The target is a DUF2508 domain-containing protein from Clostridia.

Target sequence: MADMMELSVQYRTVGIKCRKRLTELERLLRDDDFSLNEYELKREITMLTAMTRDCIATSNYLKSYFERRQQLESIRRKEAGI

Starting minibinder: MEELIEKAEELLRRMKEIIEEAKRKGKKEDAKDIRKIYDFKKSRLDYIIENLEEDALKDLLKLIIKLDQKTVEEFEELVK

Predicted complex (target, then binder):
């Protein structure tokens, strides 16, 4: 089903957006004599980590679900054709 | 933010209804698979409610919730 595969790709795209921003914030935290609020930076990093995991996990689950459903439908058609 | 949280809670409720419908129709493997996604999404929402106060992340969360809406709609169709 193309709609589930399309959703899987869209979740991955959003996950990459989250990871890109996460990586930039980790760079700022690591490299810097930065005077900005370190506490807020760490909170944002924590939330982006969770959002990235959500998107990638959802993407992977949707892909796996689509593939398993296609397998099950093929098996049921063979059994009904007996 | 409250609007996004309410939407996320609505989507979790709809997903739980989908799981129960799948059980009633004897689609046990579908119910099991959808339940894994439900458990992960519920844990994410609880964490986000407890911790998210930044407007900078609202736009990304809105994108995720929009995709979650489409995902729920797809599962509702699949279980029919």
């Amino acid at each position: 089903m193309a709609d589930m595969m399309e959703l899987s790709v869209q979740y991955r795209t959003v996950g990459i957006k989250c990871r890109k921003r996460l990586t930039e914030l980790e760079r700022l935290l690591r490299d810097d004599d930065f005077s900005l609020n370190e506490y807020e930076l760490k909170r944002e990093i924590t939330m982006l980590t969770a959002m990235t995991r959500d998107c990638i996990a959802t993407s992977n689950y949707l892909k796996s679900y689509f593939e398993r459903r296609q397998q099950l439908e093929s098996i049921r058609r063979k059994e009904a054709g007996i | 933010m409250e609007e996004l949280i309410e939407k996320a809670e609505e989507l979790l409720r709809r997903m739980k209804e989908i799981i129960e419908e799948a059980k009633r129709k004897g689609k046990k493997e579908d119910a099991k698979d959808i339940r894994k996604i439900y458990d992960f999404k519920k844990s994410r929402l609880d964490y986000i409610i407890e911790n998210l106060e930044e407007d900078a992340l609202k736009d990304l969360l809105k994108l995720i919730i929009k995709l979650d809406q489409k995902t729920v709609e797809e599962f509702e169709e699949l279980v029919k």

Every structure and every effect on binding described here is a computational prediction, not a measurement.

## Mutant 1: I37Q

The model suggests that I37Q leaves affinity lower than in the starting design, our first template. Position 37, in the binder's second helix, lies against target Y61 with either side chain. The contacts therefore say little, but a polar amide is plausibly a poorer partner for an aromatic ring than isoleucine is.

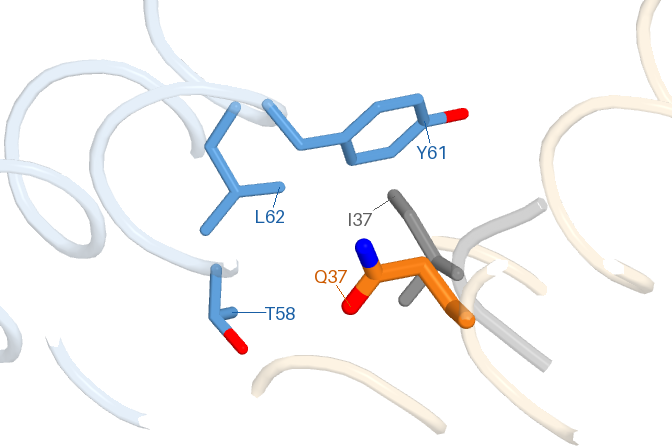
I37Q near target T58, Y61 and L62, with the old side chain in gray, the new one in orange and target residues in blue. Here and below, any dashes link polar atoms that lie close in one sampled model; the text counts only contacts that most of the models share.

## Mutant 2: L60I

L60I likely makes the binder neither tighter nor looser than the template. In the third helix, the leucine rests on target C18, whereas the isoleucine turns to target M51. One nonpolar contact seems to stand in for another, and the template keeps its leucine.

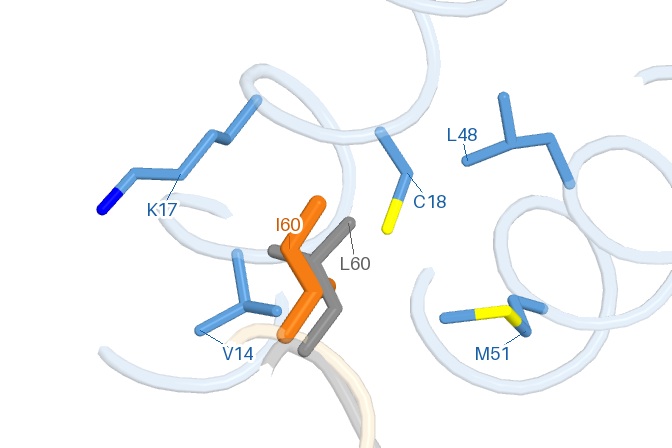
L60I among target V14, K17, C18, L48 and M51.

## Mutant 3: R44I

Modeled here is R44I, and it appears to impair binding. The arginine, in the second helix, forms a salt bridge with target D54, while isoleucine finds no lasting partner. The binder shifts, and its D33 loses a salt bridge to target R68 and its I37 leaves target Y61. The likely trouble is that the arginine's hold near D54 is removed with nothing there to take over.

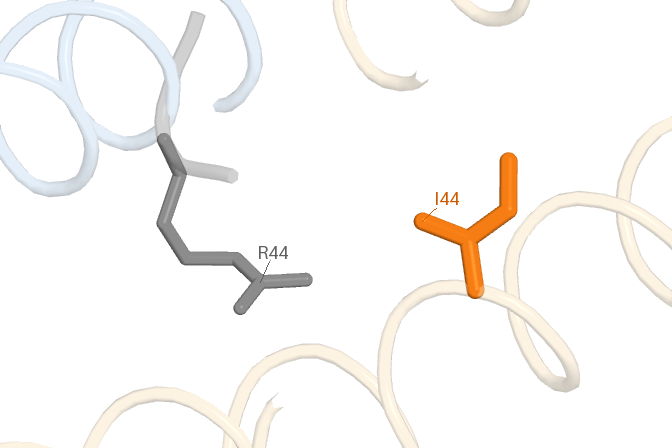
R44I, with the old binder laid onto the new pose and no target residue close enough to draw.

## Mutant 4: N51R+E74P

N51R+E74P is expected to lower affinity. At the end of the binder's second helix, arginine keeps the asparagine's contact with target M47 but not its backbone hydrogen bond to target R43. In the third helix, proline touches target M4 and removes a glutamate that sat unfavorably near target D3. Proline also disrupts helical hydrogen bonding, so either replacement could be responsible.

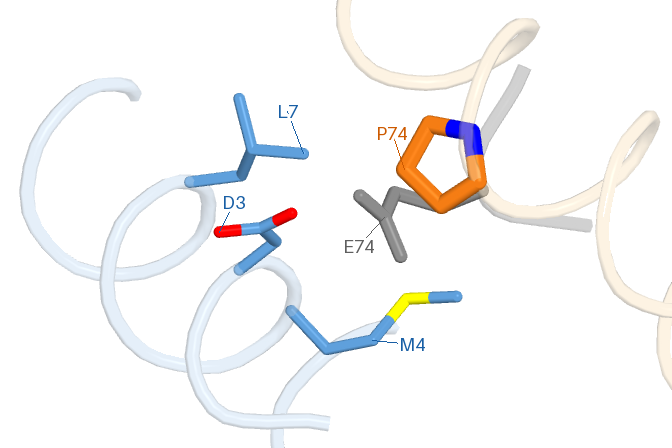
E74P beside target D3, M4 and L7.

## Mutant 5: I64L+D68N

For I64L+D68N, the predicted effect on binding is unfavorable. Both positions are in the binder's third helix. I64 sits against target M51 and C55, but leucine meets target Y11 and D54 instead, while N68 retains the aspartate's hydrogen bonds to Y11. The altered packing is the more visible change, although the lost charge at 68 may matter too.

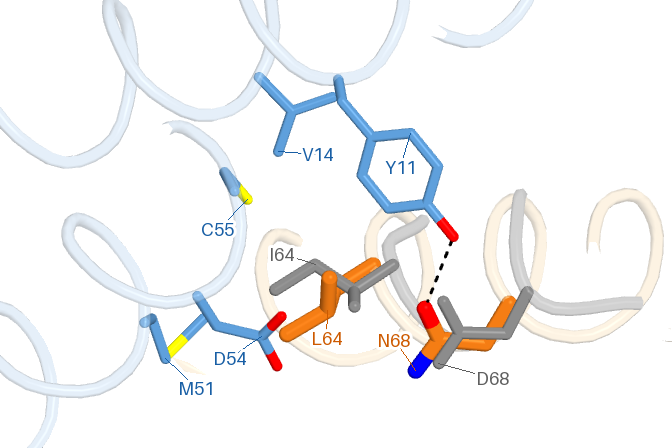
I64L+D68N with target Y11, V14, M51, D54 and C55.

## Mutant 6: L63W

The model suggests that L63W weakens binding relative to the template. The leucine, in the third helix, touches target V14, and tryptophan extends this to target T13 and K17. Across the interface, however, binder F40 gives up target R53 and D54 for Y61. The bulky ring may disturb how the two helices seat, so covering more surface need not help.

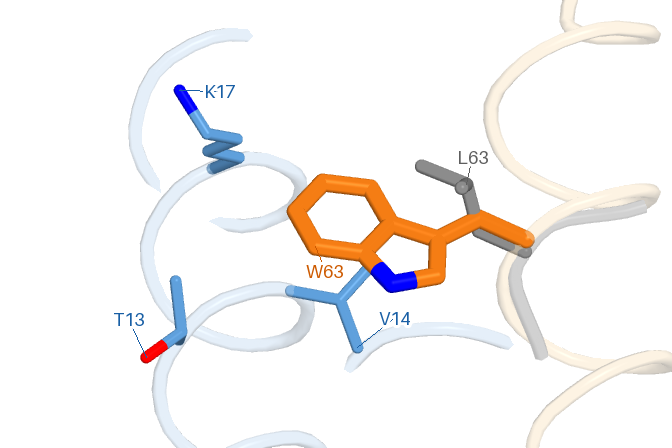
L63W against target T13, V14 and K17.

## Mutant 7: D30W+I64W

D30W+I64W likely makes a far looser binder than the template. The replacements remove the hydrogen bond from binder D30, in the second helix, to target Y65, and the fit of binder I64 against target M51 and C55. The complex can no longer be modeled reliably, so there are no new contacts to interpret, and this mutant alone cannot separate the two tryptophans.

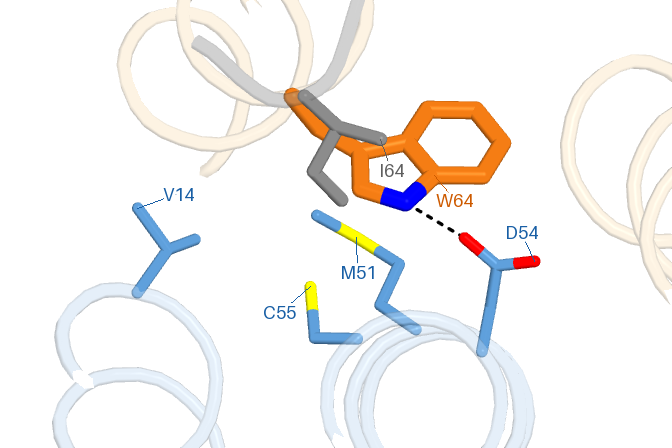
I64W with target V14, M51, D54 and C55.

## Mutant 8: D30W

Modeled on its own, D30W appears to leave binding about where it was. The hydrogen bond to target Y65 goes, and the tryptophan makes no persistent contact, so that bond seems dispensable in this template. This points to I64W as the main problem in the previous mutant, presumably because its ring is too large for the site. The template keeps D30.

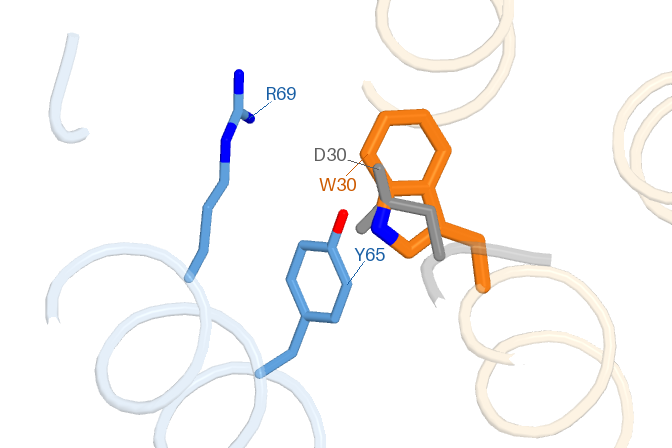
D30W near target Y65 and R69.

## Mutant 9: K41E+L57N

K41E+L57N is expected to leave affinity roughly intact. Binder K41, in the second helix, has a salt bridge to target D54 and a hydrogen bond to target T58, and glutamate keeps neither. In the third helix, N57 loses the leucine's contacts with target L48 and M51 but hydrogen bonds to target R21 and E44. Binder S43 also gains a hydrogen bond to D54. The new polar contacts may offset the losses, and neither replacement is kept.

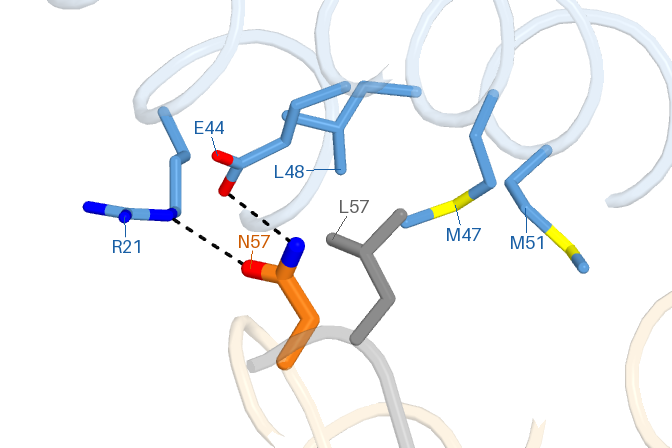
L57N among target R21, E44, M47, L48 and M51.

## Mutant 10: L67R

For L67R, the predicted effect on binding is strongly unfavorable. The leucine, in the third helix, lies against target Q10 and Y11, with a backbone hydrogen bond to the latter. The mutant adopts a different pose, with the arginine against target D54. I infer that the original site accommodates a nonpolar side chain much better than a long, charged one.

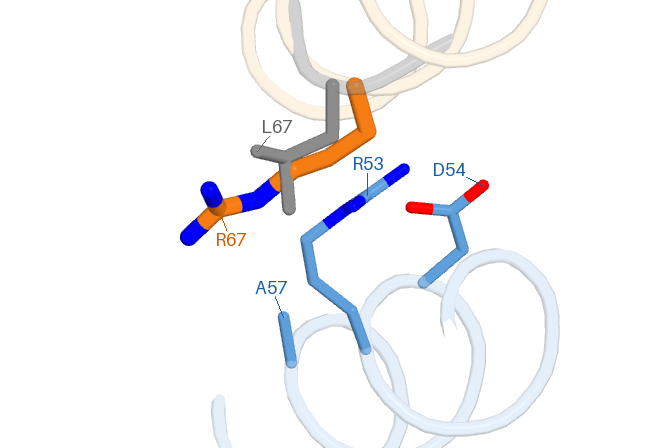
L67R near target R53, D54 and A57, with the old binder laid onto the new pose.

## Mutant 11: F40I

The model suggests that F40I raises affinity, and this mutant becomes the template. The phenylalanine, in the second helix, spans target R53, D54 and A57, and isoleucine keeps only the last two. Binder R44 also gains contact with target M51. A smaller side chain may let the helix settle better, though that R44 contact also appears in mutants with no predicted gain and cannot be the whole explanation.

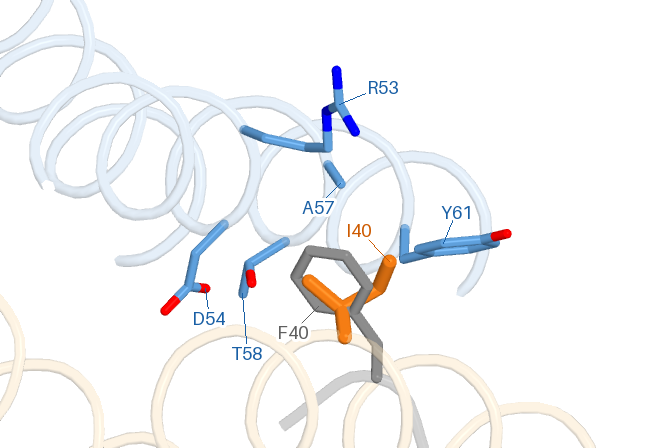
F40I with target R53, D54, A57, T58 and Y61.

## Mutant 12: D30L+L57I

D30L+L57I likely makes the binder much looser than the new template. L30 only grazes target Y65, where the aspartate made a hydrogen bond, and binder D33 loses its contact with that ring too. I57 keeps target M47, L48 and M51 but lets go of target E44. These modest changes do not readily explain so large a drop, and neither replacement can be singled out.

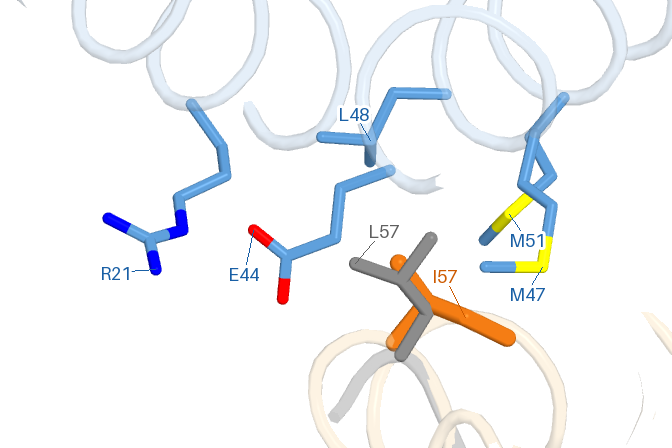
L57I among target R21, E44, M47, L48 and M51.

## Mutant 13: E53D

Modeled here is E53D, which appears to weaken binding. In the loop between the binder's second and third helices, the glutamate has no regular target contact, but the aspartate comes close to target E40. Repulsion between the two acids is a reasonable explanation, and binder R44 also loses its contact with target M51.

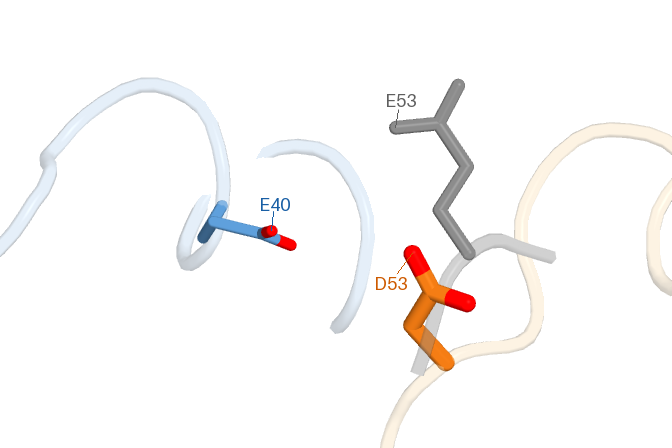
E53D beside target E40.

## Mutant 14: D30N

D30N is expected to lower affinity. In this template the aspartate both touches and hydrogen bonds to target Y65, and asparagine does neither consistently. Yet tryptophan lost that bond without apparent cost in the earlier template. Position 30 may matter more alongside I40, but the contacts do not settle it.

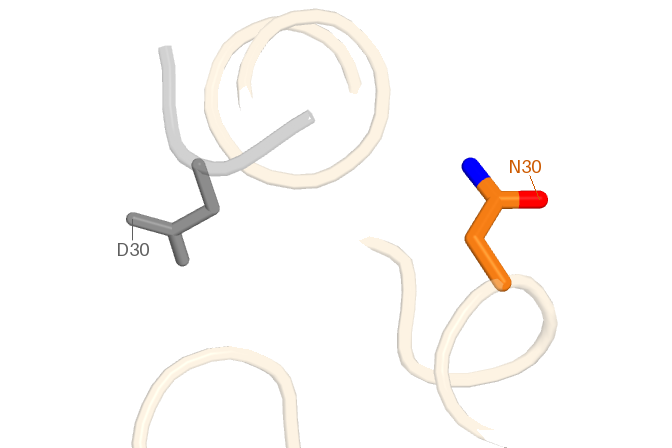
D30N, with the old binder laid onto the new pose and no target residue close enough to draw.

## Mutant 15: N51Y+I64R

For N51Y+I64R, the predicted effect on binding is strongly unfavorable. Binder N51 touches target M47 and binder I64 touches target M51 and C55, but neither new side chain holds a contact. The pose shifts, pulling binder I40 off target A57 and binder L57 off M51. A charge in the nonpolar site at 64 is a plausible cause, though the tyrosine may contribute.

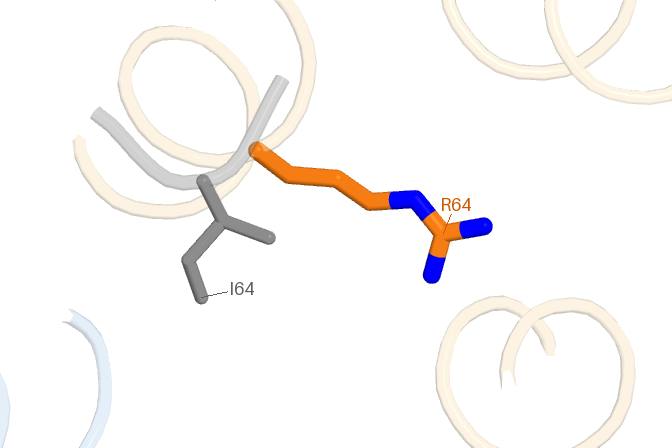
I64R, with the old binder laid onto the new pose and no target residue close enough to draw.

## Mutant 16: R44A+I48Y

The model suggests that R44A+I48Y improves affinity, and both replacements enter the template. Alanine still touches target D54 but gives up the arginine's salt bridge to it and its contacts with target A50 and M51. One helical turn along, isoleucine reached only target M47, whereas tyrosine covers M47, A50 and M51 and hydrogen bonds to D54. The alanine may make room for the ring to take over the arginine's role, a substitute that R44I lacked. Neither replacement is tested alone, so the credit belongs to the pair.

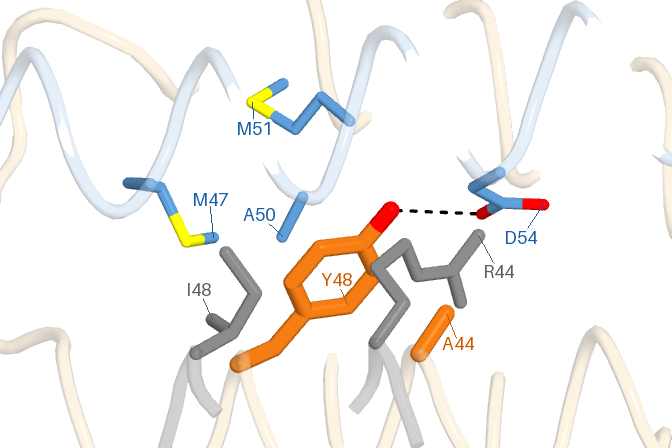
R44A+I48Y with target M47, A50, M51 and D54.

## What the target asks of a binder

The best design carries F40I+R44A+I48Y and is predicted to bind far better than the starting one, with a confidently modeled interface.

Final sequence: MEELIEKAEELLRRMKEIIEEAKRKGKKEDAKDIRKIYDIKKSALDYYIENLEEDALKDLLKLIIKLDQKTVEEFEELVK

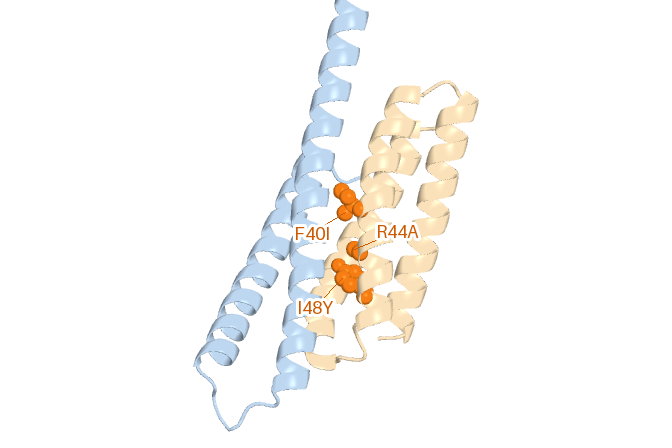
The whole final complex, with the target in pale blue, the binder in pale orange and side chains that differ from the start as orange spheres.

The predictions favor two binder helices presenting mostly nonpolar side chains of well-matched size. On the second helix, they favor isoleucine at 37 against target Y61 and L62, and isoleucine over phenylalanine at 40 against target A57. They also favor a small residue at 44 paired with tyrosine at 48, which covers target M47, A50 and M51 and offers a hydroxyl to target D54.

On the third helix, the predictions favor leucine at 63 against target V14 and at 67 against target Q10 and Y11. Isoleucine appears to suit 64, against target M51 and C55, since every mutant that alters it fares worse, though always with a second replacement. Position 60 accepts leucine or isoleucine.

Polar contacts complete the modeled interface: binder D68 and T71 with target Y11, binder K41 with target D54 and T58, and binder D30 and D33 with target Y65, R68 and R69. Not all look essential, as K41 and L57 can be replaced together at little predicted cost, but aspartate remains the safest choice at 30.

The predictions argue against tryptophan at 63 or 64, arginine at 67 and probably at 64, glutamine at 37, aspartate at 53 near target E40, and removing R44 without giving target D54 another partner.